Client: The target is the relaxosome protein TraM from Legionellaceae: MEITIDLGEDTIDSLNKISKIKGNAFSTAAAEMVSFGARIYLQSLEQSKEDSTTKLLLENSIRSNEILTELLHIVYDKNKSKIGAFDADTALALIERMVSNFRKGVS

The starting minibinder is: DKLLKKLIAVTDELAAGLKALDGDPNVDQGAILKIAEKNLKLEKAEIDKLKAAKKDNPNAKKAKAILKDVEEVHLKQSLIVAINKEALEAKAAS

The two are predicted to dock like this:
């Protein structure tokens, strides 16, 4: 499908340089650059959306962790827990140690 | 993102459960733990979805770092839920 577009002098100069570097026709170089630019722009939009979603997931996971930590303080019973920690704070410290060891890959 | 909205709604249910338990110790703790388990399942599913979406994107460095932090928090949550479940099961057995 052929279309007509107006290009600025600077753009034409850049496309001529690109055409020369690649050893292809000007129209081919122009089509490739338009395709590349459209692709990069659309990827940028998706990346911004994904970053926002990932940040919201982190915020929610931190909130969930705080809620679960509070629940542990209410329900923890040292006499009935297999972990046997003195209190909820000690149990949480053990959990943090276990997570830290997993993250470090301790052998 | 439908899955993330569902996860946040379940986290809101978990928050409501904690608030009710704080005001009345006779609130069903087992029901709250079931909500917590659902929260973990949905959170894992969302983590996996976002990791797959970013797998081949070299420009996703910041998002990948954030997901690594989410995975660490998720592990903490999983262990907390396991301890709460163990304690509740032991209480019911006595």
């Amino acid at each position: 499908m052929e279309i007509t577009i107006d290009l600025g002098e600077d753009t034409i100069d850049s496309l001529n340089k690109i055409s020369k570097i690649k050893g292809n026709a000007f129209s081919t170089a122009a089509a490739e650059m338009v395709s590349f630019g459209a692709r990069i722009y659309l990827q940028s939009l998706e990346q911004s959306k994904e970053d926002s979603t990932t940040k919201l997931l982190l915020e929610n996971s931190i909130r969930s962790n705080e809620i679960l930590t509070e629940l542990l303080h209410i329900v923890y019973d040292k006499n009935k827990s297999k972990i046997g920690a003195f209190d909820a704070d000690t149990a949480l410290a053990l959990i943090e140690r276990m997570v830290s060891n997993f993250r470090k890959g301790v052998s | 993102d439908k899955l993330l909205k569902k996860l946040i709604a379940v986290t809101d249910e978990l928050a409501a459960g904690l608030k009710a338990l704080d005001g009345d110790p006779n609130v069903d703790q087992g029901a709250i733990l079931k909500i917590a388990e659902k929260n973990l399942k949905l959170e894992k599913a969302e983590i996996d979805k976002l990791k797959a979406a970013k797998k081949d994107n070299p420009n996703a460095k910041k998002a990948k770092a954030i997901l690594k932090d989410v995975e660490e928090v998720h592990l903490k949550q999983s262990l907390i839920v396991a301890i709460n479940k163990e304690a509740l099961e032991a209480k019911a057995a006595s």

Consultant: All structures and binding outcomes here are computed predictions, not measurements.

Client: What happens with Ala36 to Leu, in the binder's second helix?

Consultant: Predicted binding is about the same. Alanine grazes target Leu68, while leucine rests against Leu68 and Leu71. The binder's first helix loses contacts, however, including Thr11's hydrogen bond to target Ser64, which may offset the gain.

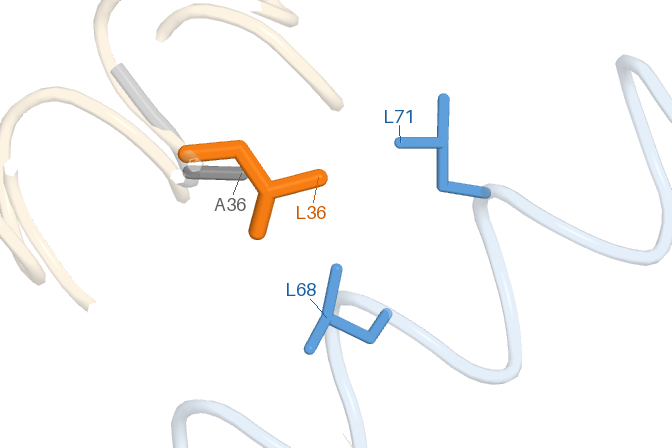
Ala36 to Leu, with the old side chain gray, the new one orange, and target Leu68 and Leu71 blue. In every panel, a dashed line is a polar contact in that particular model; the text counts only contacts that most of the models share.

Client: And Ala63 to Arg, in the third helix?

Consultant: It is predicted to be neutral. Arginine forms a salt bridge with target Glu50, but binder Asn84 and Glu86 lose contacts, possibly cancelling the benefit. The starting design remains the current lead.

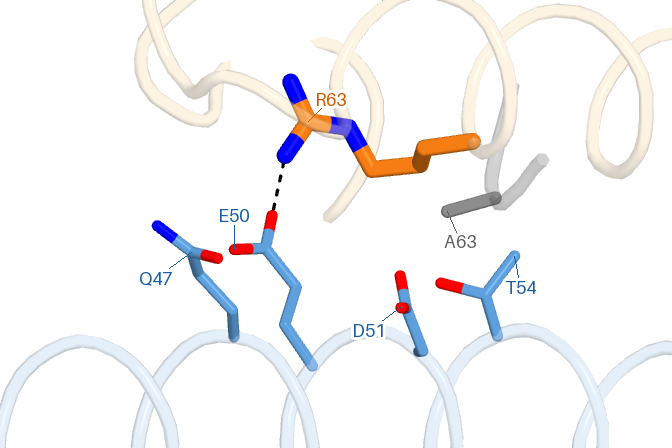
Ala63 to Arg beside target Glu50, Asp51 and Thr54.

Client: What about Gln77 to Asn, further along that helix?

Consultant: Predicted binding is stronger, making this variant the current lead. Both amides hydrogen-bond to the backbone of target Ser61, but asparagine also bonds to the backbone and side chain of target Asn65. Being one carbon shorter probably positions its amide better against that helix.

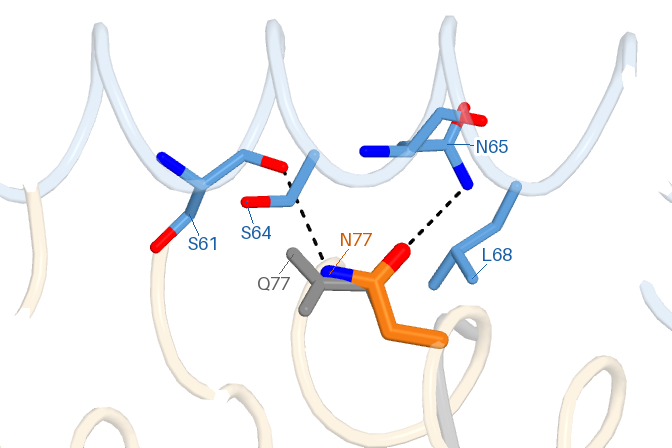
Gln77 to Asn among target Ser61, Asn65 and Leu68.

Client: How does Leu50 to Phe fare in the second helix?

Consultant: It comes out level in the prediction. Leucine touches target Thr53, and the ring also reaches Thr54 and Leu57. Covering more surface here apparently adds little.

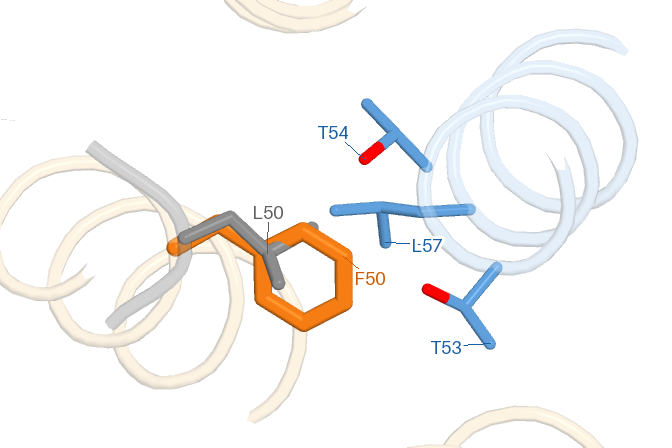
Leu50 to Phe near target Thr53, Thr54 and Leu57.

Client: And Ala60 to Ser, in the loop before the third helix?

Consultant: Predicted binding hardly changes. Alanine has no steady partner, whereas serine hydrogen-bonds to target Glu50. Competition from water may leave that bond worth little.

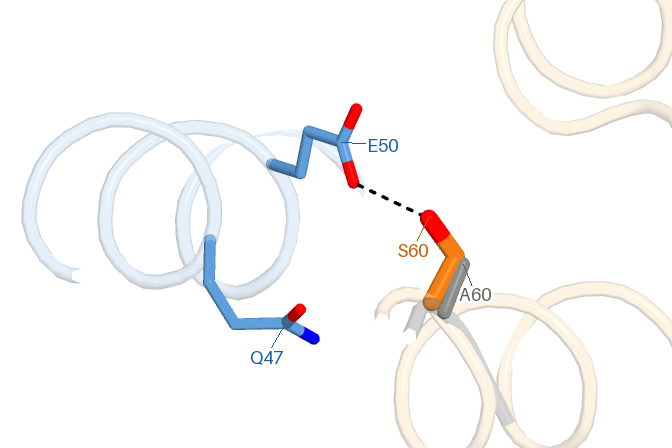
Ala60 to Ser near target Gln47 and Glu50.

Client: What does Val70 to Ala do in the third helix?

Consultant: The mutation is predicted to be neutral. Alanine still meets target Leu57 and Leu58, so valine's extra bulk seems dispensable.

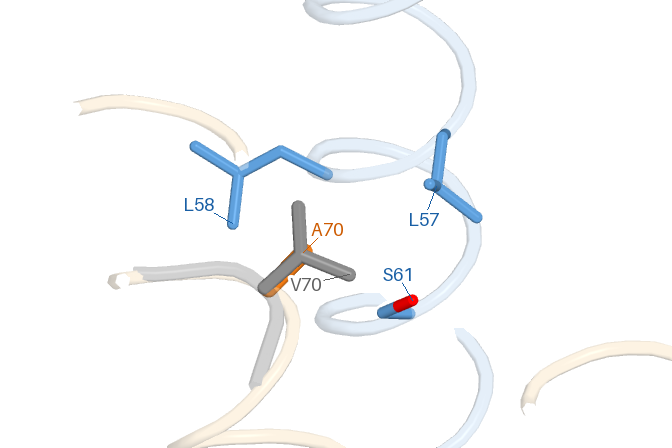
Val70 to Ala facing target Leu57 and Leu58.

Client: And Val70 to Leu?

Consultant: It roughly ties with the current lead in the prediction. The larger side chain meets the same target leucines, while contacts elsewhere are both gained and lost.

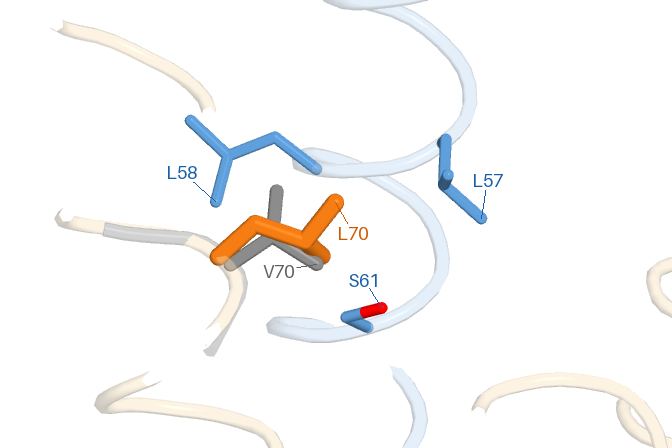
Val70 to Leu beside target Leu57 and Leu58.

Client: What about a charge there, Val70 to Glu?

Consultant: Predicted binding is again similar. Glutamate keeps the leucine contacts and adds a hydrogen bond to target Ser61. The position appears tolerant of both size and charge, and valine stays.

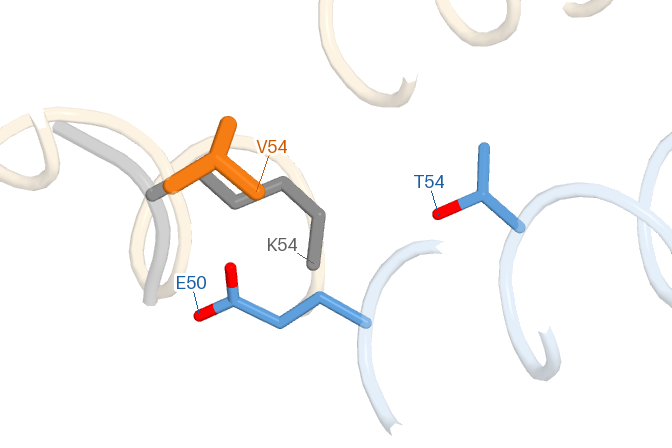
Val70 to Glu with target Leu57, Leu58 and Ser61.

Client: How about Lys54 to Val, in the second helix?

Consultant: This is predicted to be neutral. In the current lead, lysine only brushes target Glu50 and Thr54, and valine just skims Glu50, so there is probably little to lose.

Client: Is either Lys54 to Val or Val70 to Glu carried forward?

Consultant: Neither is, since both leave predicted binding about unchanged.

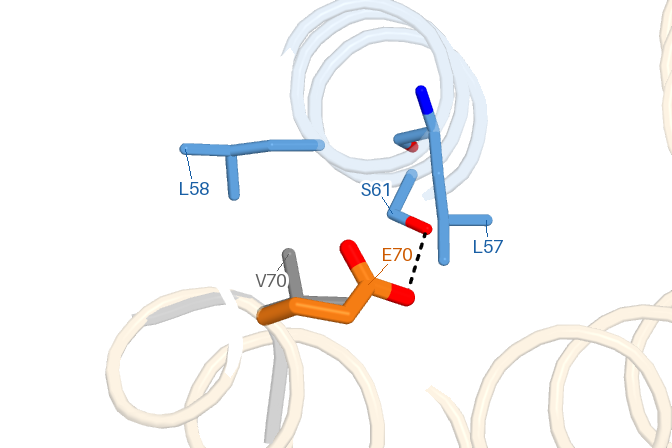
Val70 to Glu with target Leu57, Leu58 and Ser61.

Client: What follows from changing the binder's Ile83 to Val, in the third helix?

Consultant: Predicted binding holds steady. Isoleucine touches the target's Tyr76, Ile83 and Ile95, while valine touches its Leu72 and Tyr76. This hydrophobic patch seems to accept either branched side chain.

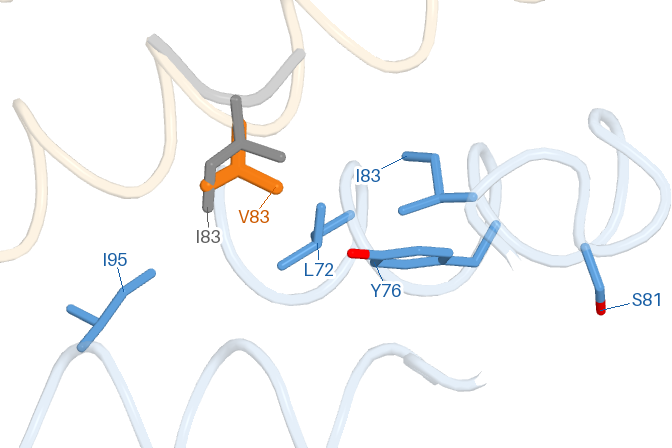
Binder Ile83 to Val among target Leu72, Tyr76, Ile83 and Ile95.

Client: And Leu75 to Glu, on the same helix?

Consultant: It finishes about even in the prediction. Both residues lie against target Val99 and Phe102. Glutamate's carbon stem may supply that contact while its charge stays in water.

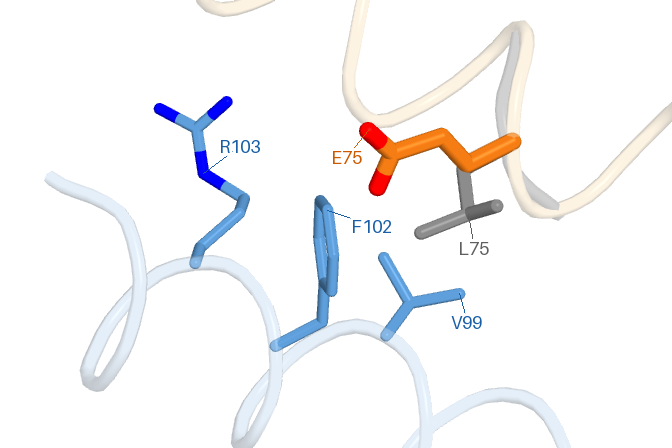
Leu75 to Glu near target Val99, Phe102 and Arg103.

Client: What about Leu88 to Ile, toward that helix's end?

Consultant: This variant comes out ahead in the prediction and becomes the current lead, retaining Asn77. Leucine has no steady target contact, but isoleucine, which branches closer to the backbone, settles against target Val75. Binder Asn84 also gains hydrogen bonds to the backbone of target Leu68 and Leu72, and binder Glu86 to that of target Lys82, suggesting that the whole segment sits better.

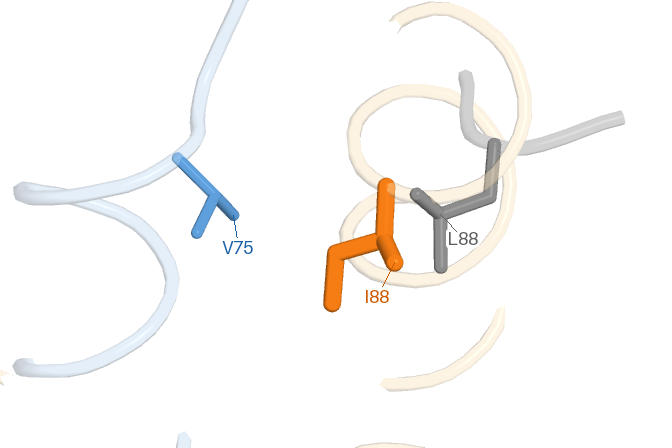
Leu88 to Ile beside target Val75.

Client: How does the nearby Lys91 to Leu compare?

Consultant: Predicted binding is weaker, so lysine stays. It lightly touches target Ile74 and Val75, whereas leucine finds no steady partner. Such faint contacts do not really explain the loss.

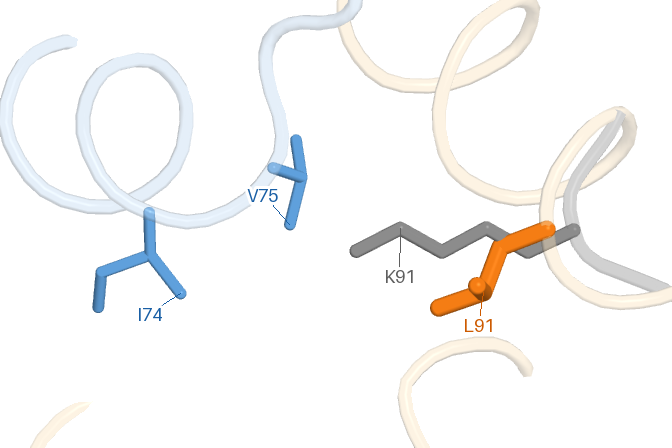
Lys91 to Leu near target Ile74 and Val75.

Client: And Asn84 to Lys, also in the third helix?

Consultant: It is predicted to be strongly deleterious and is not kept. Asparagine bonds to the target backbone at Leu68 and Leu72 while nestling among Leu71, Leu72 and Val75. Lysine retains only the Val75 contact. A long, charged side chain probably fits poorly in this hydrophobic site, where a compact amide can reach the backbone.

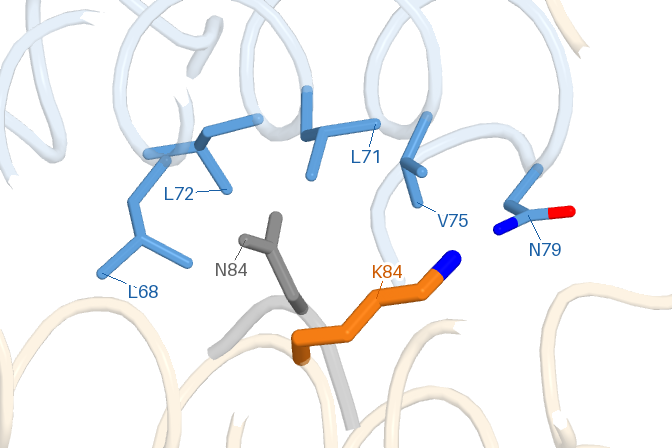
Asn84 to Lys among target Leu68, Leu71, Leu72 and Val75.

Client: What happens with Thr11 to Gln, in the first helix?

Consultant: It comes out far behind in the prediction, so threonine stays. Threonine hydrogen-bonds to target Asn60 and Ser64 and lies against Arg63. With glutamine, the binder adopts a different pose, and the residue touches target Asn65 instead. The longer side chain may not fit the original arrangement.

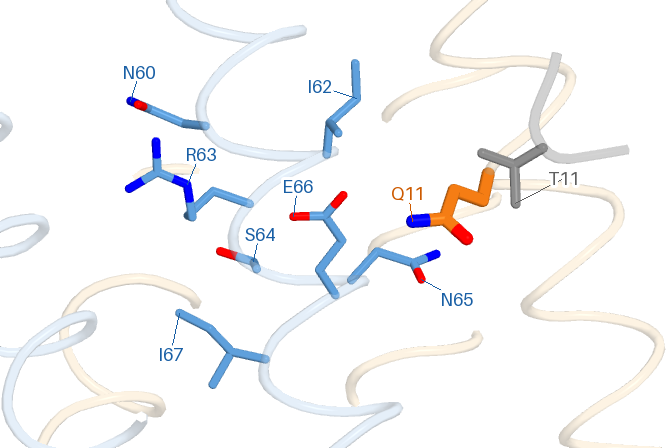
Thr11 to Gln with target Asn60, Arg63, Ser64 and Asn65.

Client: And Ala87 to Ile, in the third helix?

Consultant: Predicted binding is stronger, and the mutation is kept. Alanine reaches only target Val75, while isoleucine also meets Tyr76 and Ser81, plausibly filling space where the target's helix gives way to a loop. Elsewhere, binder Lys54 gains a salt bridge with target Glu50, and binder Lys91 touches target Lys80.

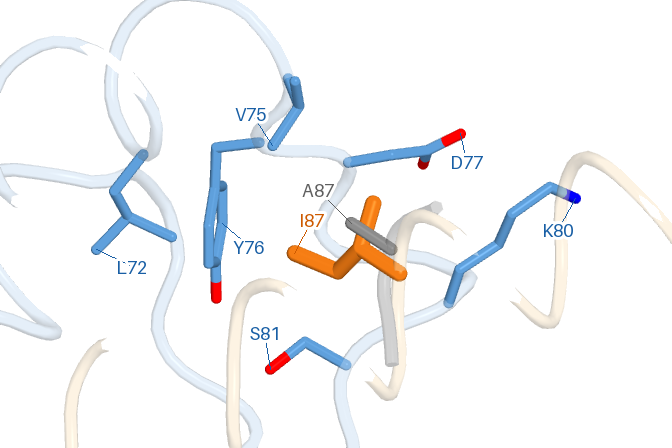
Ala87 to Ile beside target Val75, Tyr76 and Ser81.

Client: Which design is best overall?

Consultant: The variant combining Gln77 to Asn, Leu88 to Ile and Ala87 to Ile. Its predicted binding is far stronger than the starting design's, and its interface is modelled with confidence: DKLLKKLIAVTDELAAGLKALDGDPNVDQGAILKIAEKNLKLEKAEIDKLKAAKKDNPNAKKAKAILKDVEEVHLKNSLIVAINKEIIEAKAAS

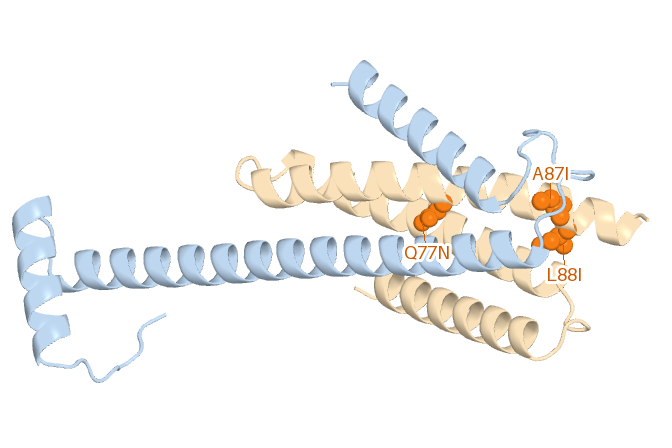
The final complex, with the target pale blue, the binder pale orange and the mutated side chains as orange spheres.

Client: So what does this target want from a binder?

Consultant: The predictions favor compact polar side chains that hydrogen-bond to the target helix running through Asn60 to Leu72: Thr11, Asn77 and Asn84 on the binder. They also favor branched hydrophobic residues at binder positions 87 and 88, against target Val75. Binder Leu14, Leu18, Leu79 and Ile80 supply further hydrophobic contacts, though no variant tests them.

Binder positions 70, 75 and 83 tolerate the substitutions tried, and extra contacts at 36, 50, 60 and 63 bring no clear predicted gain. The predictions favor keeping Lys91 over leucine and, above all, avoiding longer side chains at 11 and 84, where glutamine and lysine respectively forfeit the hydrogen bonds.